# Mutating a nanobody against the potassium binding protein Kbp

The target was the potassium binding protein Kbp from Chloroflexota, possibly a single domain of it.

Target sequence: MLVQRITGDPDTVRATLDDLVEANLRFLADSEPPAPEPQLYTVQSGDSLSRIALQVYGQASLWTIIFEANRDVLSDPSLIRPGQVLVIPPKPA

Starting nanobody, numbered sequentially along the chain: DVQLQASGGGSVQAGGSLRLSCVASQNIRRFYYMGWYRQVPGSQRERVALIAGSETQYAGSVEGRFTISRDNAKNSIYLQMNNLKPEDSAVYYCRANDGKGYWGQGTQVTVSS

Structure prediction before any mutation:
Amino acid sequence: MLVQRITGDPDTVRATLDDLVEANLRFLADSEPPAPEPQLYTVQSGDSLSRIALQVYGQASLWTIIFEANRDVLSDPSLIRPGQVLVIPPKPA
Amino acid sequence: DVQLQASGGGSVQAGGSLRLSCVASQNIRRFYYMGWYRQVPGSQRERVALIAGSETQYAGSVEGRFTISRDNAKNSIYLQMNNLKPEDSAVYYCRANDGKGYWGQGTQVTVSS
Repeated sequence: MLVQRITGDPDTVRATLDDLVEANLRFLADSEPPAPEPQLYTVQSGDSLSRIALQVYGQASLWTIIFEANRDVLSDPSLIRPGQVLVIPPKPA
Repeated sequence: DVQLQASGGGSVQAGGSLRLSCVASQNIRRFYYMGWYRQVPGSQRERVALIAGSETQYAGSVEGRFTISRDNAKNSIYLQMNNLKPEDSAVYYCRANDGKGYWGQGTQVTVSS
């Protein structure tokens, strides 16, 4: 434990914890994927592009990014079918 | 401006092999995916093979016979086509997508029985 009870200076403790958190996030980013890369997603029963976007990006409103990347197989964003394979672009910054 | 140049088509007997190449004018690492598509007259283009990041996907009719690959240093993708059948005859196109879709010129593949 960085702090057993460094009781006199909470700002120093907080700064140290923030540094440790940041270091762990950098390590995870470096050991996880080398860079965000697209994924393939197989459409499931009951899916919509917005539901898929919520699932893969955490934001349903990003469905348009999935639609535009898949115009080779999608002409209408509401007409996806189970078993269809879609490219999921990396989440925008 | 993205340009894609497909080559390697030709005529071959059933059971034969061909290797298609597609060279991009831009660094292909920019693309979310690249792929090969084919079209016979009067039909829609069919997605044949796709490479997206480290993942690949194939049409069921070509799985086990065709292999897509990528060489980032040469800004190229390839389609190795083995055990070719007459129904594989088509114009083959490469595609890249970085949020916009880009198509190459076609290259004709003709497989004789």

Every structure and outcome described here was predicted by computation, and none was measured.

## Leucine 50 to tryptophan and glycine 99 to methionine

The first variant changed the binder's leucine 50 to tryptophan in CDR2 and glycine 99 to methionine in CDR3. Leu50 had rested against the target's Val87, while Gly99 only grazed the target's Glu68.

The variant ranked far worse than the starting design, which remained the current lead. It could not be placed reliably on the target. Both mutations added considerable bulk, so crowding was a plausible cause, but neither could be blamed individually.

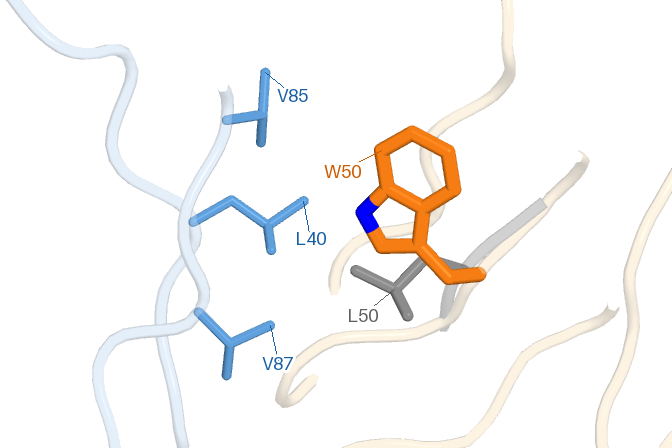
Leucine 50 to tryptophan, overlaid on the earlier pose near Leu40, Val85 and Val87, with the old side chain gray, the new one orange and target residues blue. These views use one predicted model apiece and draw its polar contacts as dashes; only those that persist from model to model count as bonds in the text.

## Alanine 52 to valine and glutamate 55 to glutamine

Two CDR2 mutations came next, alanine 52 to valine and glutamate 55 to glutamine. Both original residues touched the target's Leu40, and Glu55 also formed a hydrogen bond with its backbone.

This variant was predicted to bind better and became the current lead. Val52 reached the target's Pro38, Gln39 and Val87 as well as Leu40, while Gln55 kept the contacts of the glutamate. The branched valine probably covered this largely nonpolar patch more fully than alanine had. Removing a negative charge near an acidic target might also have helped, and the two effects were not separated.

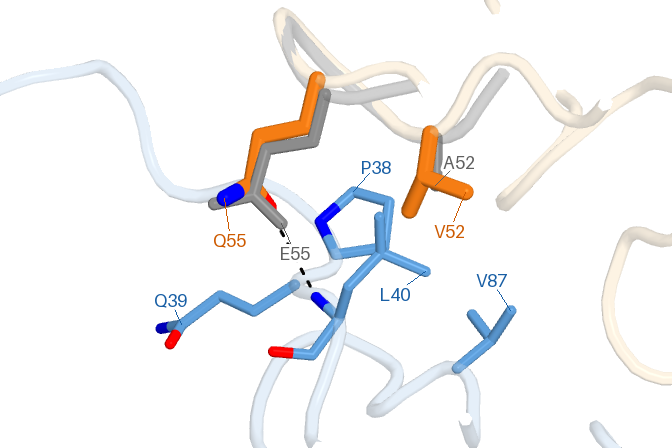
Alanine 52 to valine and glutamate 55 to glutamine, with the target's Pro38, Gln39, Leu40 and Val87.

## Valine 52 to tyrosine

A single mutation then took the binder's valine 52 to tyrosine. The valine sat among the target's Pro38, Gln39, Leu40 and Val87.

The change was predicted to weaken binding greatly and was not kept. No dependable binding arrangement emerged, which suggested that a space suited to valine could not take an aromatic ring.

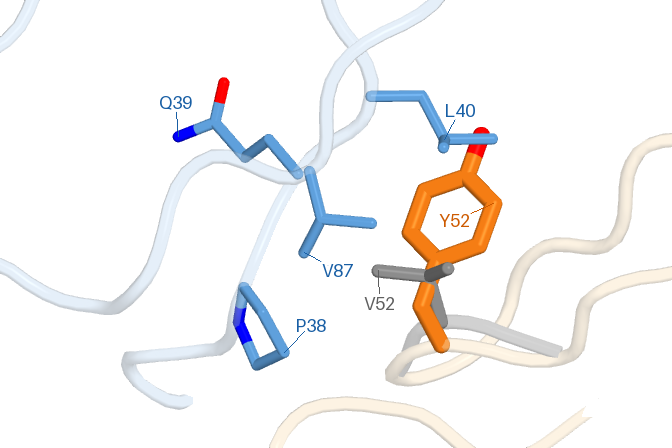
Valine 52 to tyrosine, overlaid on the earlier pose beside the target's Pro38, Gln39, Leu40 and Val87.

## Leucine 50 to valine and glycine 53 to threonine

This variant combined leucine 50 to valine with glycine 53 to threonine, both in CDR2. In the current lead, Leu50 had only slight contact with the target's Val87, and Gly53 lay at the fringe of the target's Glu37 and Pro38.

The pair ranked worse and was set aside. Val50 just brushed the target's Leu40, and Thr53 gained a hydrogen bond to the backbone of the target's Pro38. That bond did not bring a net gain. Shortening residue 50 or losing the backbone freedom of glycine may have cost more than it supplied.

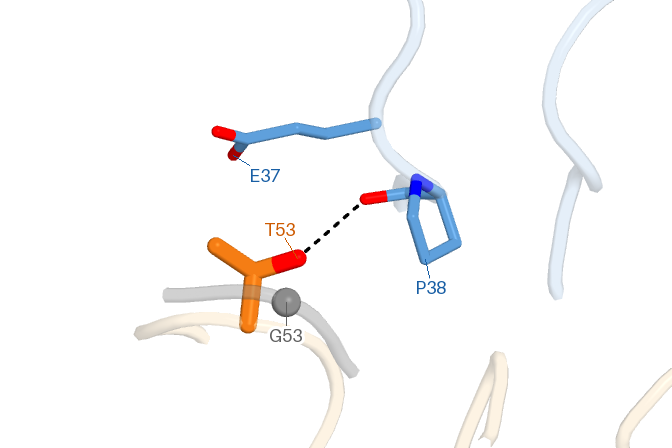
Glycine 53 to threonine, with the target's Glu37 and Pro38.

## Glutamine 55 to isoleucine and glutamine 57 to methionine

Two polar CDR2 residues were made hydrophobic by changing glutamine 55 to isoleucine and glutamine 57 to methionine. Gln55 lay against the target's Leu40 and hydrogen bonded to its backbone, while Gln57 touched Leu40 and Val85.

The variant was inferior by the score, so both glutamines stayed. Met57 preserved the earlier contacts, but Ile55 lost the hydrogen bond and most of its contact with Leu40. Elsewhere, the binder's Val52 lost touch with the target's Gln39, and the binder's Arg47 gained a hydrogen bond to the target's Asn70. The likeliest cost was at position 55, since an isoleucine side chain has no polar group to offer an exposed backbone.

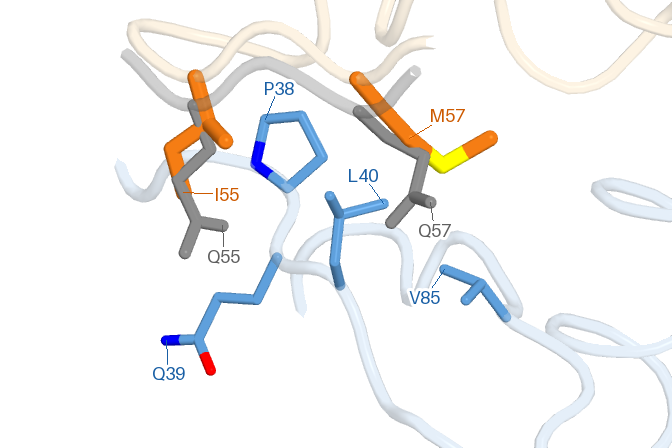
Glutamine 55 to isoleucine and glutamine 57 to methionine, with the target's Pro38, Gln39, Leu40 and Val85.

## Glycine 53 to lysine

The next mutation changed the binder's glycine 53 to lysine on its own. The glycine had made only glancing contact with the target's Glu37 and Pro38.

It was predicted to be harmful and was dropped. Lys53 settled against Pro38 without forming a salt bridge to Glu37, and the binder's Val52 lost its contact with the target's Val87. A side chain at position 53 may have nudged the loop out of its best fit, a reading also consistent with the threonine variant.

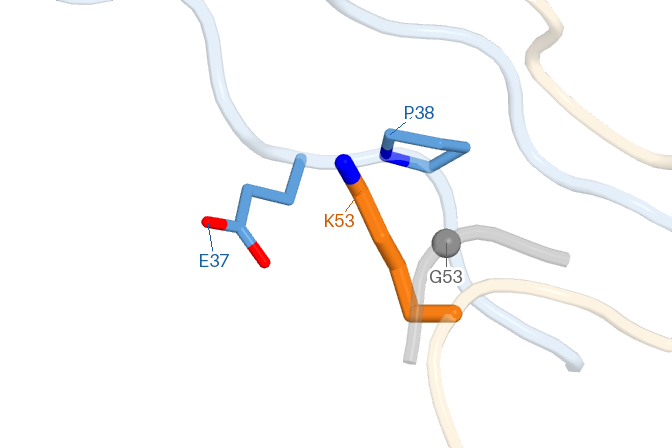
Glycine 53 to lysine, with the target's Glu37 and Pro38.

## Asparagine 97 to tyrosine

In CDR3, the binder's asparagine 97 was changed to tyrosine. The asparagine had scarcely reached Glu68 and Ala69, which lie in a helix of the target.

The mutation was predicted to strengthen binding, and the variant became the current lead. Tyr97 lay against both target residues and hydrogen bonded to their backbone. Tyrosine probably suited this spot because it combined a broad ring with a polar tip long enough to reach the main chain.

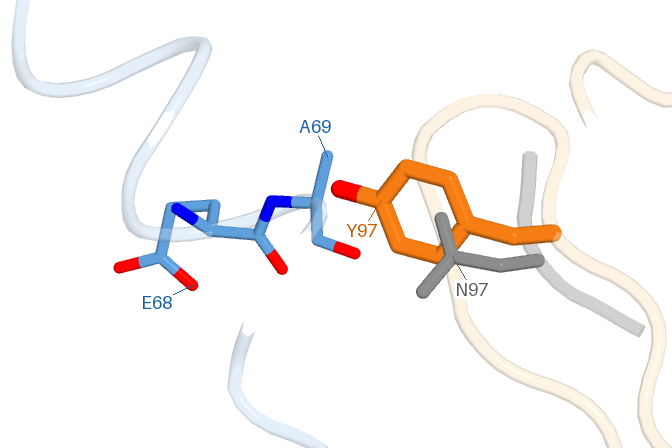
Asparagine 97 to tyrosine, with the target's Glu68 and Ala69.

## Leucine 50 to phenylalanine and serine 54 to arginine

This variant carried leucine 50 to phenylalanine and serine 54 to arginine in CDR2. Leu50 touched the target's Val87 lightly, and Ser54 had no consistent contact with the target.

It was predicted to bind much worse, leaving the current lead in place. Phe50 made fuller contact with Val87, and Arg54 only skimmed the target's Glu37. Meanwhile, the binder's Tyr33 lost its hydrogen bond to the target's Asp72. The new ring may have disturbed Tyr33, which also touched Val87, although a contribution from the arginine could not be excluded.

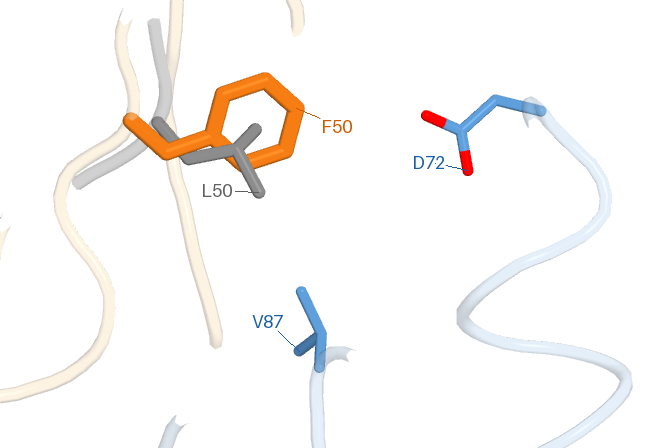
Leucine 50 to phenylalanine, with the target's Asp72 and Val87.

## Tyrosine 33 to methionine and arginine 95 to aspartate

The next variant changed tyrosine 33 to methionine in CDR1 and arginine 95 to aspartate in CDR3. Tyr33 touched the target's Val87 and hydrogen bonded to Asp72 and the backbone of Ala69. Arg95 also lay against the target's Asp72.

These mutations ranked far worse and were discarded. The prediction did not settle on a trustworthy complex. Methionine lacked the tyrosine's hydroxyl, and aspartate would have brought a negative charge close to Asp72, so either could have been responsible.

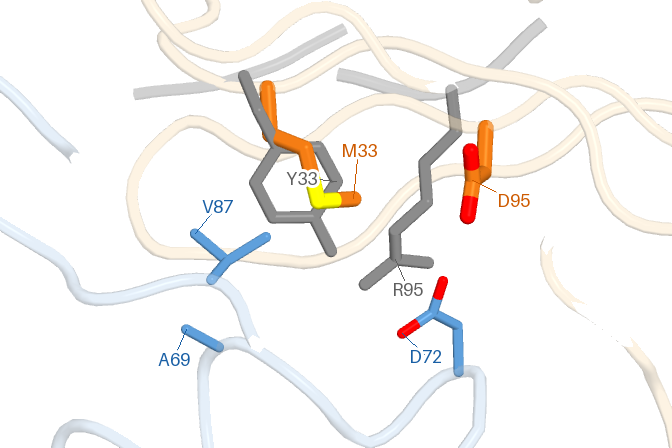
Tyrosine 33 to methionine and arginine 95 to aspartate, with the target's Ala69, Asp72 and Val87.

## Tyrosine 33 to arginine and tyrosine 97 to tryptophan

Here the binder's tyrosine 33 to arginine was paired with tyrosine 97 to tryptophan. Tyr33 spanned the target's Ala69, Asp72 and Val87, while Tyr97 lay along Glu68 and Ala69 and bonded to their backbone.

Binding was predicted to weaken sharply, and both tyrosines were retained. The variant's position on the target was uncertain. Arginine could in principle have paired with Asp72 and tryptophan was still aromatic, but neither reproduced the shape and hydroxyl of tyrosine. Their separate effects remained unknown.

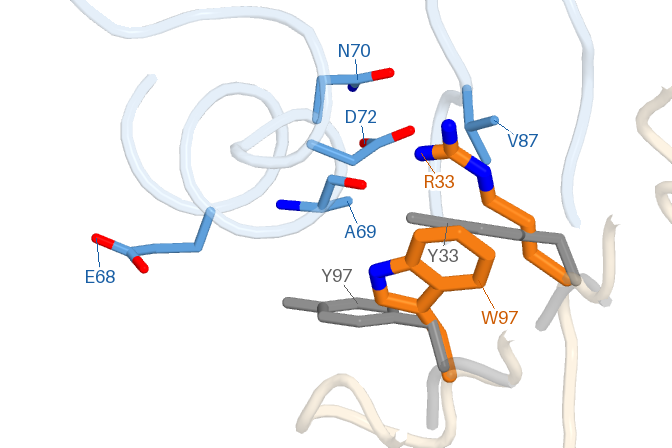
Tyrosine 33 to arginine and tyrosine 97 to tryptophan, overlaid on the earlier pose with the target's Glu68, Ala69, Asn70, Asp72 and Val87.

## Valine 52 to isoleucine

Changing the binder's valine 52 to isoleucine added one methylene group to a side chain that touched the target's Pro38, Gln39, Leu40 and Val87.

The variant was far inferior by the score, and valine stayed. Ile52 touched the same target residues, so the contacts did not explain the drop. Taken with the tyrosine variant, the result suggested a tight limit on size at this position.

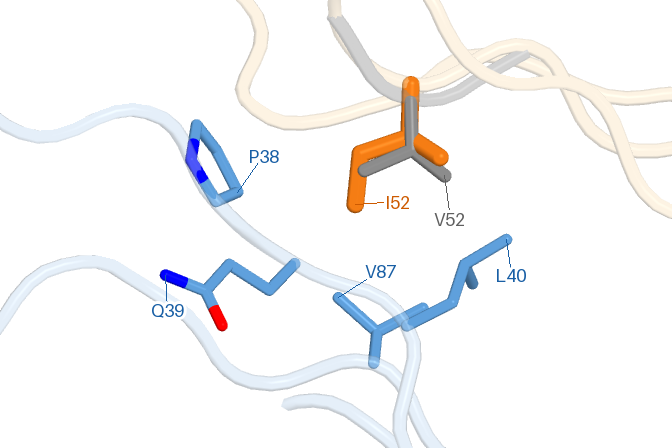
Valine 52 to isoleucine, with the old binder overlaid on the new pose beside the target's Pro38, Gln39, Leu40 and Val87.

## Tyrosine 97 to leucine

The binder's tyrosine 97 was next changed to leucine. The tyrosine had both close contact and backbone hydrogen bonds with the target's Glu68 and Ala69.

This mutation was predicted to be very harmful and was not carried forward. Leu97 still touched Ala69, but the hydrogen bonds and the contact with Glu68 disappeared. Because nothing else was mutated, the comparison suggested that hydrophobicity alone could not replace the reach and polar tip of tyrosine.

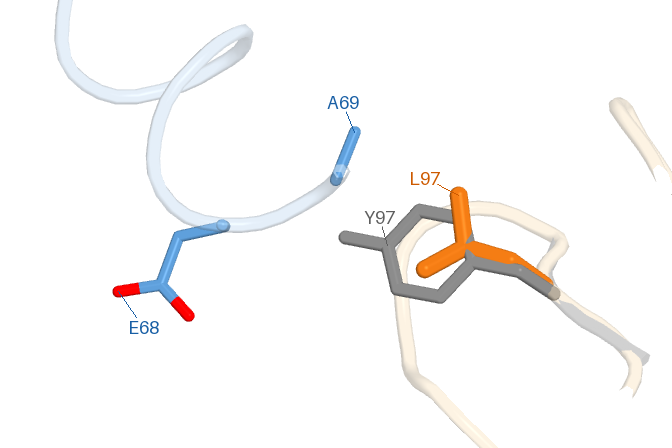
Tyrosine 97 to leucine, with the target's Glu68 and Ala69.

## Glycine 53 to isoleucine and tyrosine 97 to isoleucine

This variant introduced glycine 53 to isoleucine in CDR2 and tyrosine 97 to isoleucine in CDR3. Gly53 just met the target's Pro38, and Tyr97 held the target's Glu68 and Ala69 through packing and hydrogen bonds.

It ranked far below the current lead and was abandoned. No reliable complex was obtained. Both mutations may have contributed, since each position had already fared worse when its residue was replaced alone.

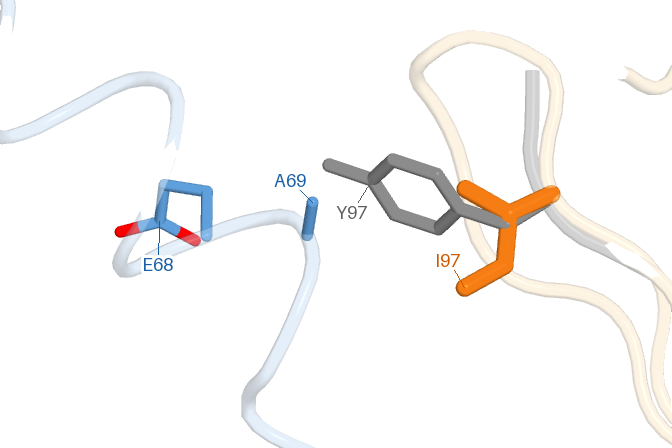
Tyrosine 97 to isoleucine, overlaid on the earlier pose with the target's Glu68 and Ala69.

## Leucine 50 to tyrosine and glutamine 57 to leucine

In CDR2, leucine 50 to tyrosine was combined with glutamine 57 to leucine. Leu50 had marginal contact with the target's Val87, and Gln57 rested on the target's Leu40 and Val85.

The variant was predicted to bind far worse, so the current lead stood. Its binding mode could not be defined with confidence. Every variant with an aromatic residue at position 50 had fared badly, which hinted at limited room, though each also carried a second mutation.

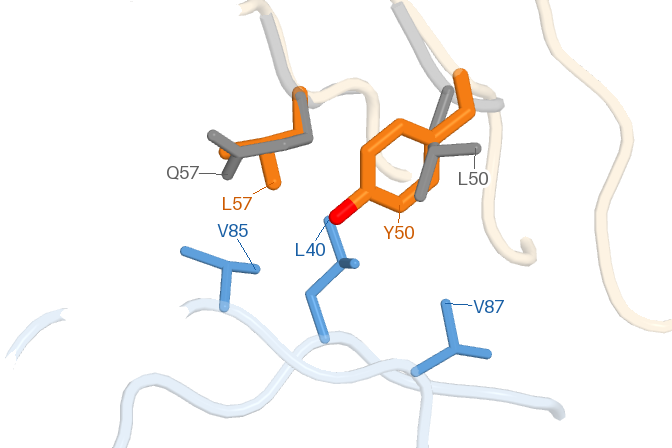
Leucine 50 to tyrosine and glutamine 57 to leucine, overlaid on the earlier pose with the target's Leu40, Val85 and Val87.

## Valine 52 to tryptophan

The binder's valine 52 was changed to tryptophan at its site among the target's Pro38, Gln39, Leu40 and Val87.

The mutation was predicted to weaken binding severely and was rejected. The nanobody no longer had a well-defined place on the target. As with isoleucine and tyrosine, the side chain was probably too large for the site.

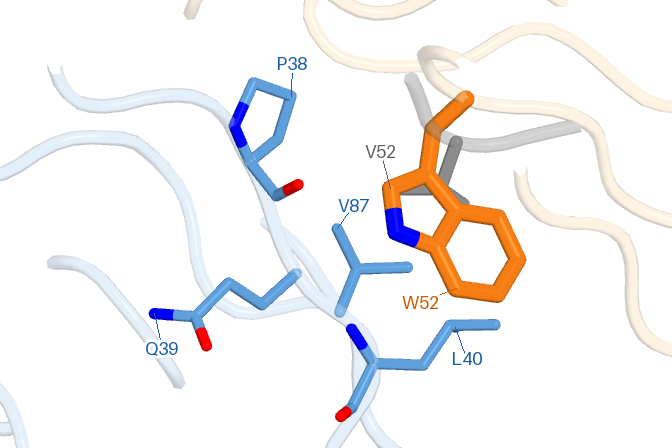
Valine 52 to tryptophan, overlaid on the earlier pose beside the target's Pro38, Gln39, Leu40 and Val87.

## Tyrosine 33 to aspartate and leucine 50 to proline

This variant changed the binder's tyrosine 33 to aspartate and leucine 50 to proline. Tyr33 hydrogen bonded to the target's Asp72 and the backbone of Ala69, and it touched Val87, which Leu50 only grazed.

The pair ranked much worse and was not adopted. No convincing complex was predicted. Aspartate removed the ring and could have repelled Asp72, while proline could have distorted the binder's backbone.

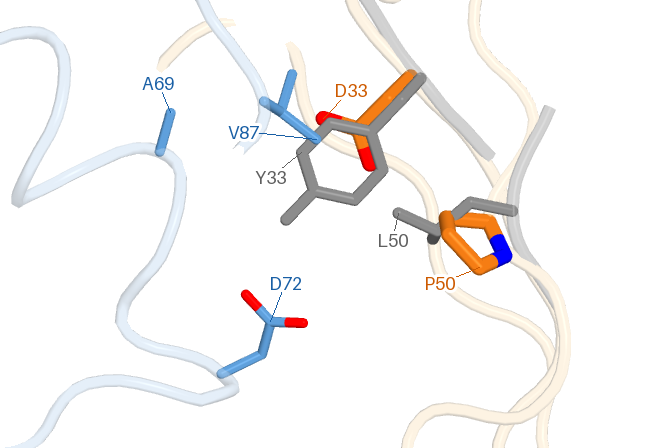
Tyrosine 33 to aspartate and leucine 50 to proline, overlaid on the earlier pose with the target's Ala69, Asp72 and Val87.

## Tyrosine 32 to valine and threonine 56 to isoleucine

Tyrosine 32 to valine in CDR1 was paired with threonine 56 to isoleucine in CDR2. Tyr32 lay against the target's Pro38, Pro89 and Pro90, and Thr56 made slight contact with the target's Leu40.

The variant was superior by the score and became the current lead. Val32 kept Pro38 and Pro89 but gave up Pro90, Ile56 still only brushed Leu40, and the binder's Tyr33 lost its hydrogen bond to the backbone of the target's Ala69. These contacts did not account for the gain, and neither mutation could be credited alone.

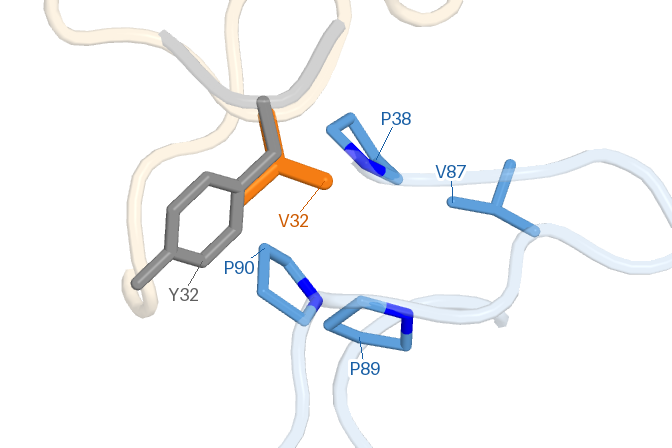
Tyrosine 32 to valine, with the old binder overlaid on the new pose beside the target's Pro38, Val87, Pro89 and Pro90.

## The final design

That last variant was the best overall. It carried Val32, Val52, Gln55, Ile56 and Tyr97, ranked far better than the starting nanobody, and had a confidently predicted interface.

Final sequence: DVQLQASGGGSVQAGGSLRLSCVASQNIRRFVYMGWYRQVPGSQRERVALIVGSQIQYAGSVEGRFTISRDNAKNSIYLQMNNLKPEDSAVYYCRAYDGKGYWGQGTQVTVSS

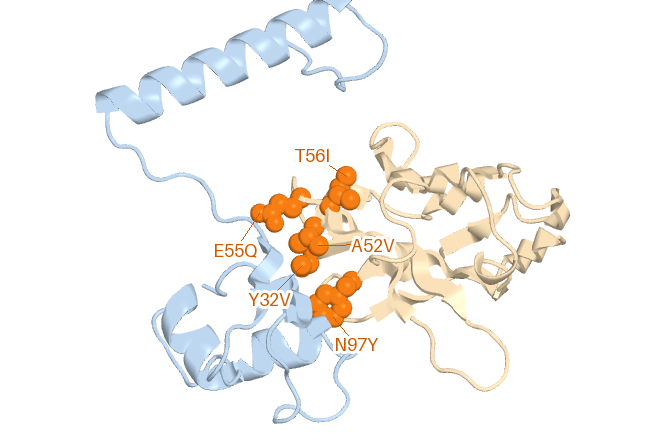
The final complex, with the target pale blue, the binder pale orange and the side chains that differ from the start as orange spheres.

## What the target wanted from a binder

The predictions favored compact nonpolar side chains against the target's Pro38, Leu40, Val87 and Pro89. Valine was the preferred size at binder position 52, where every larger residue tried ranked far worse, and valine also served at position 32. Alongside them, the binder's Gln55 supplied a hydrogen bond to the backbone of Leu40, and its Gln57 covered Leu40 and Val85.

At the target's Glu68 and Ala69, the predictions favored tyrosine at binder position 97, with both its ring and its hydrogen bonding. The target's Asp72 was held by two framework residues that were never mutated, Tyr37 through a hydrogen bond and Arg47 through a salt bridge. Arg47 also touched the target's Val73 and hydrogen bonded to Asn70 and the backbone of Val85.

The predictions disfavored enlarging the binder's Val52, adding a side chain at Gly53, or making position 97 aliphatic. They also supported keeping Leu50 and Tyr33, the latter still resting on the target's Val87, although these were only ever changed alongside another mutation. Extra bulk or a new contact was not enough by itself to improve predicted binding.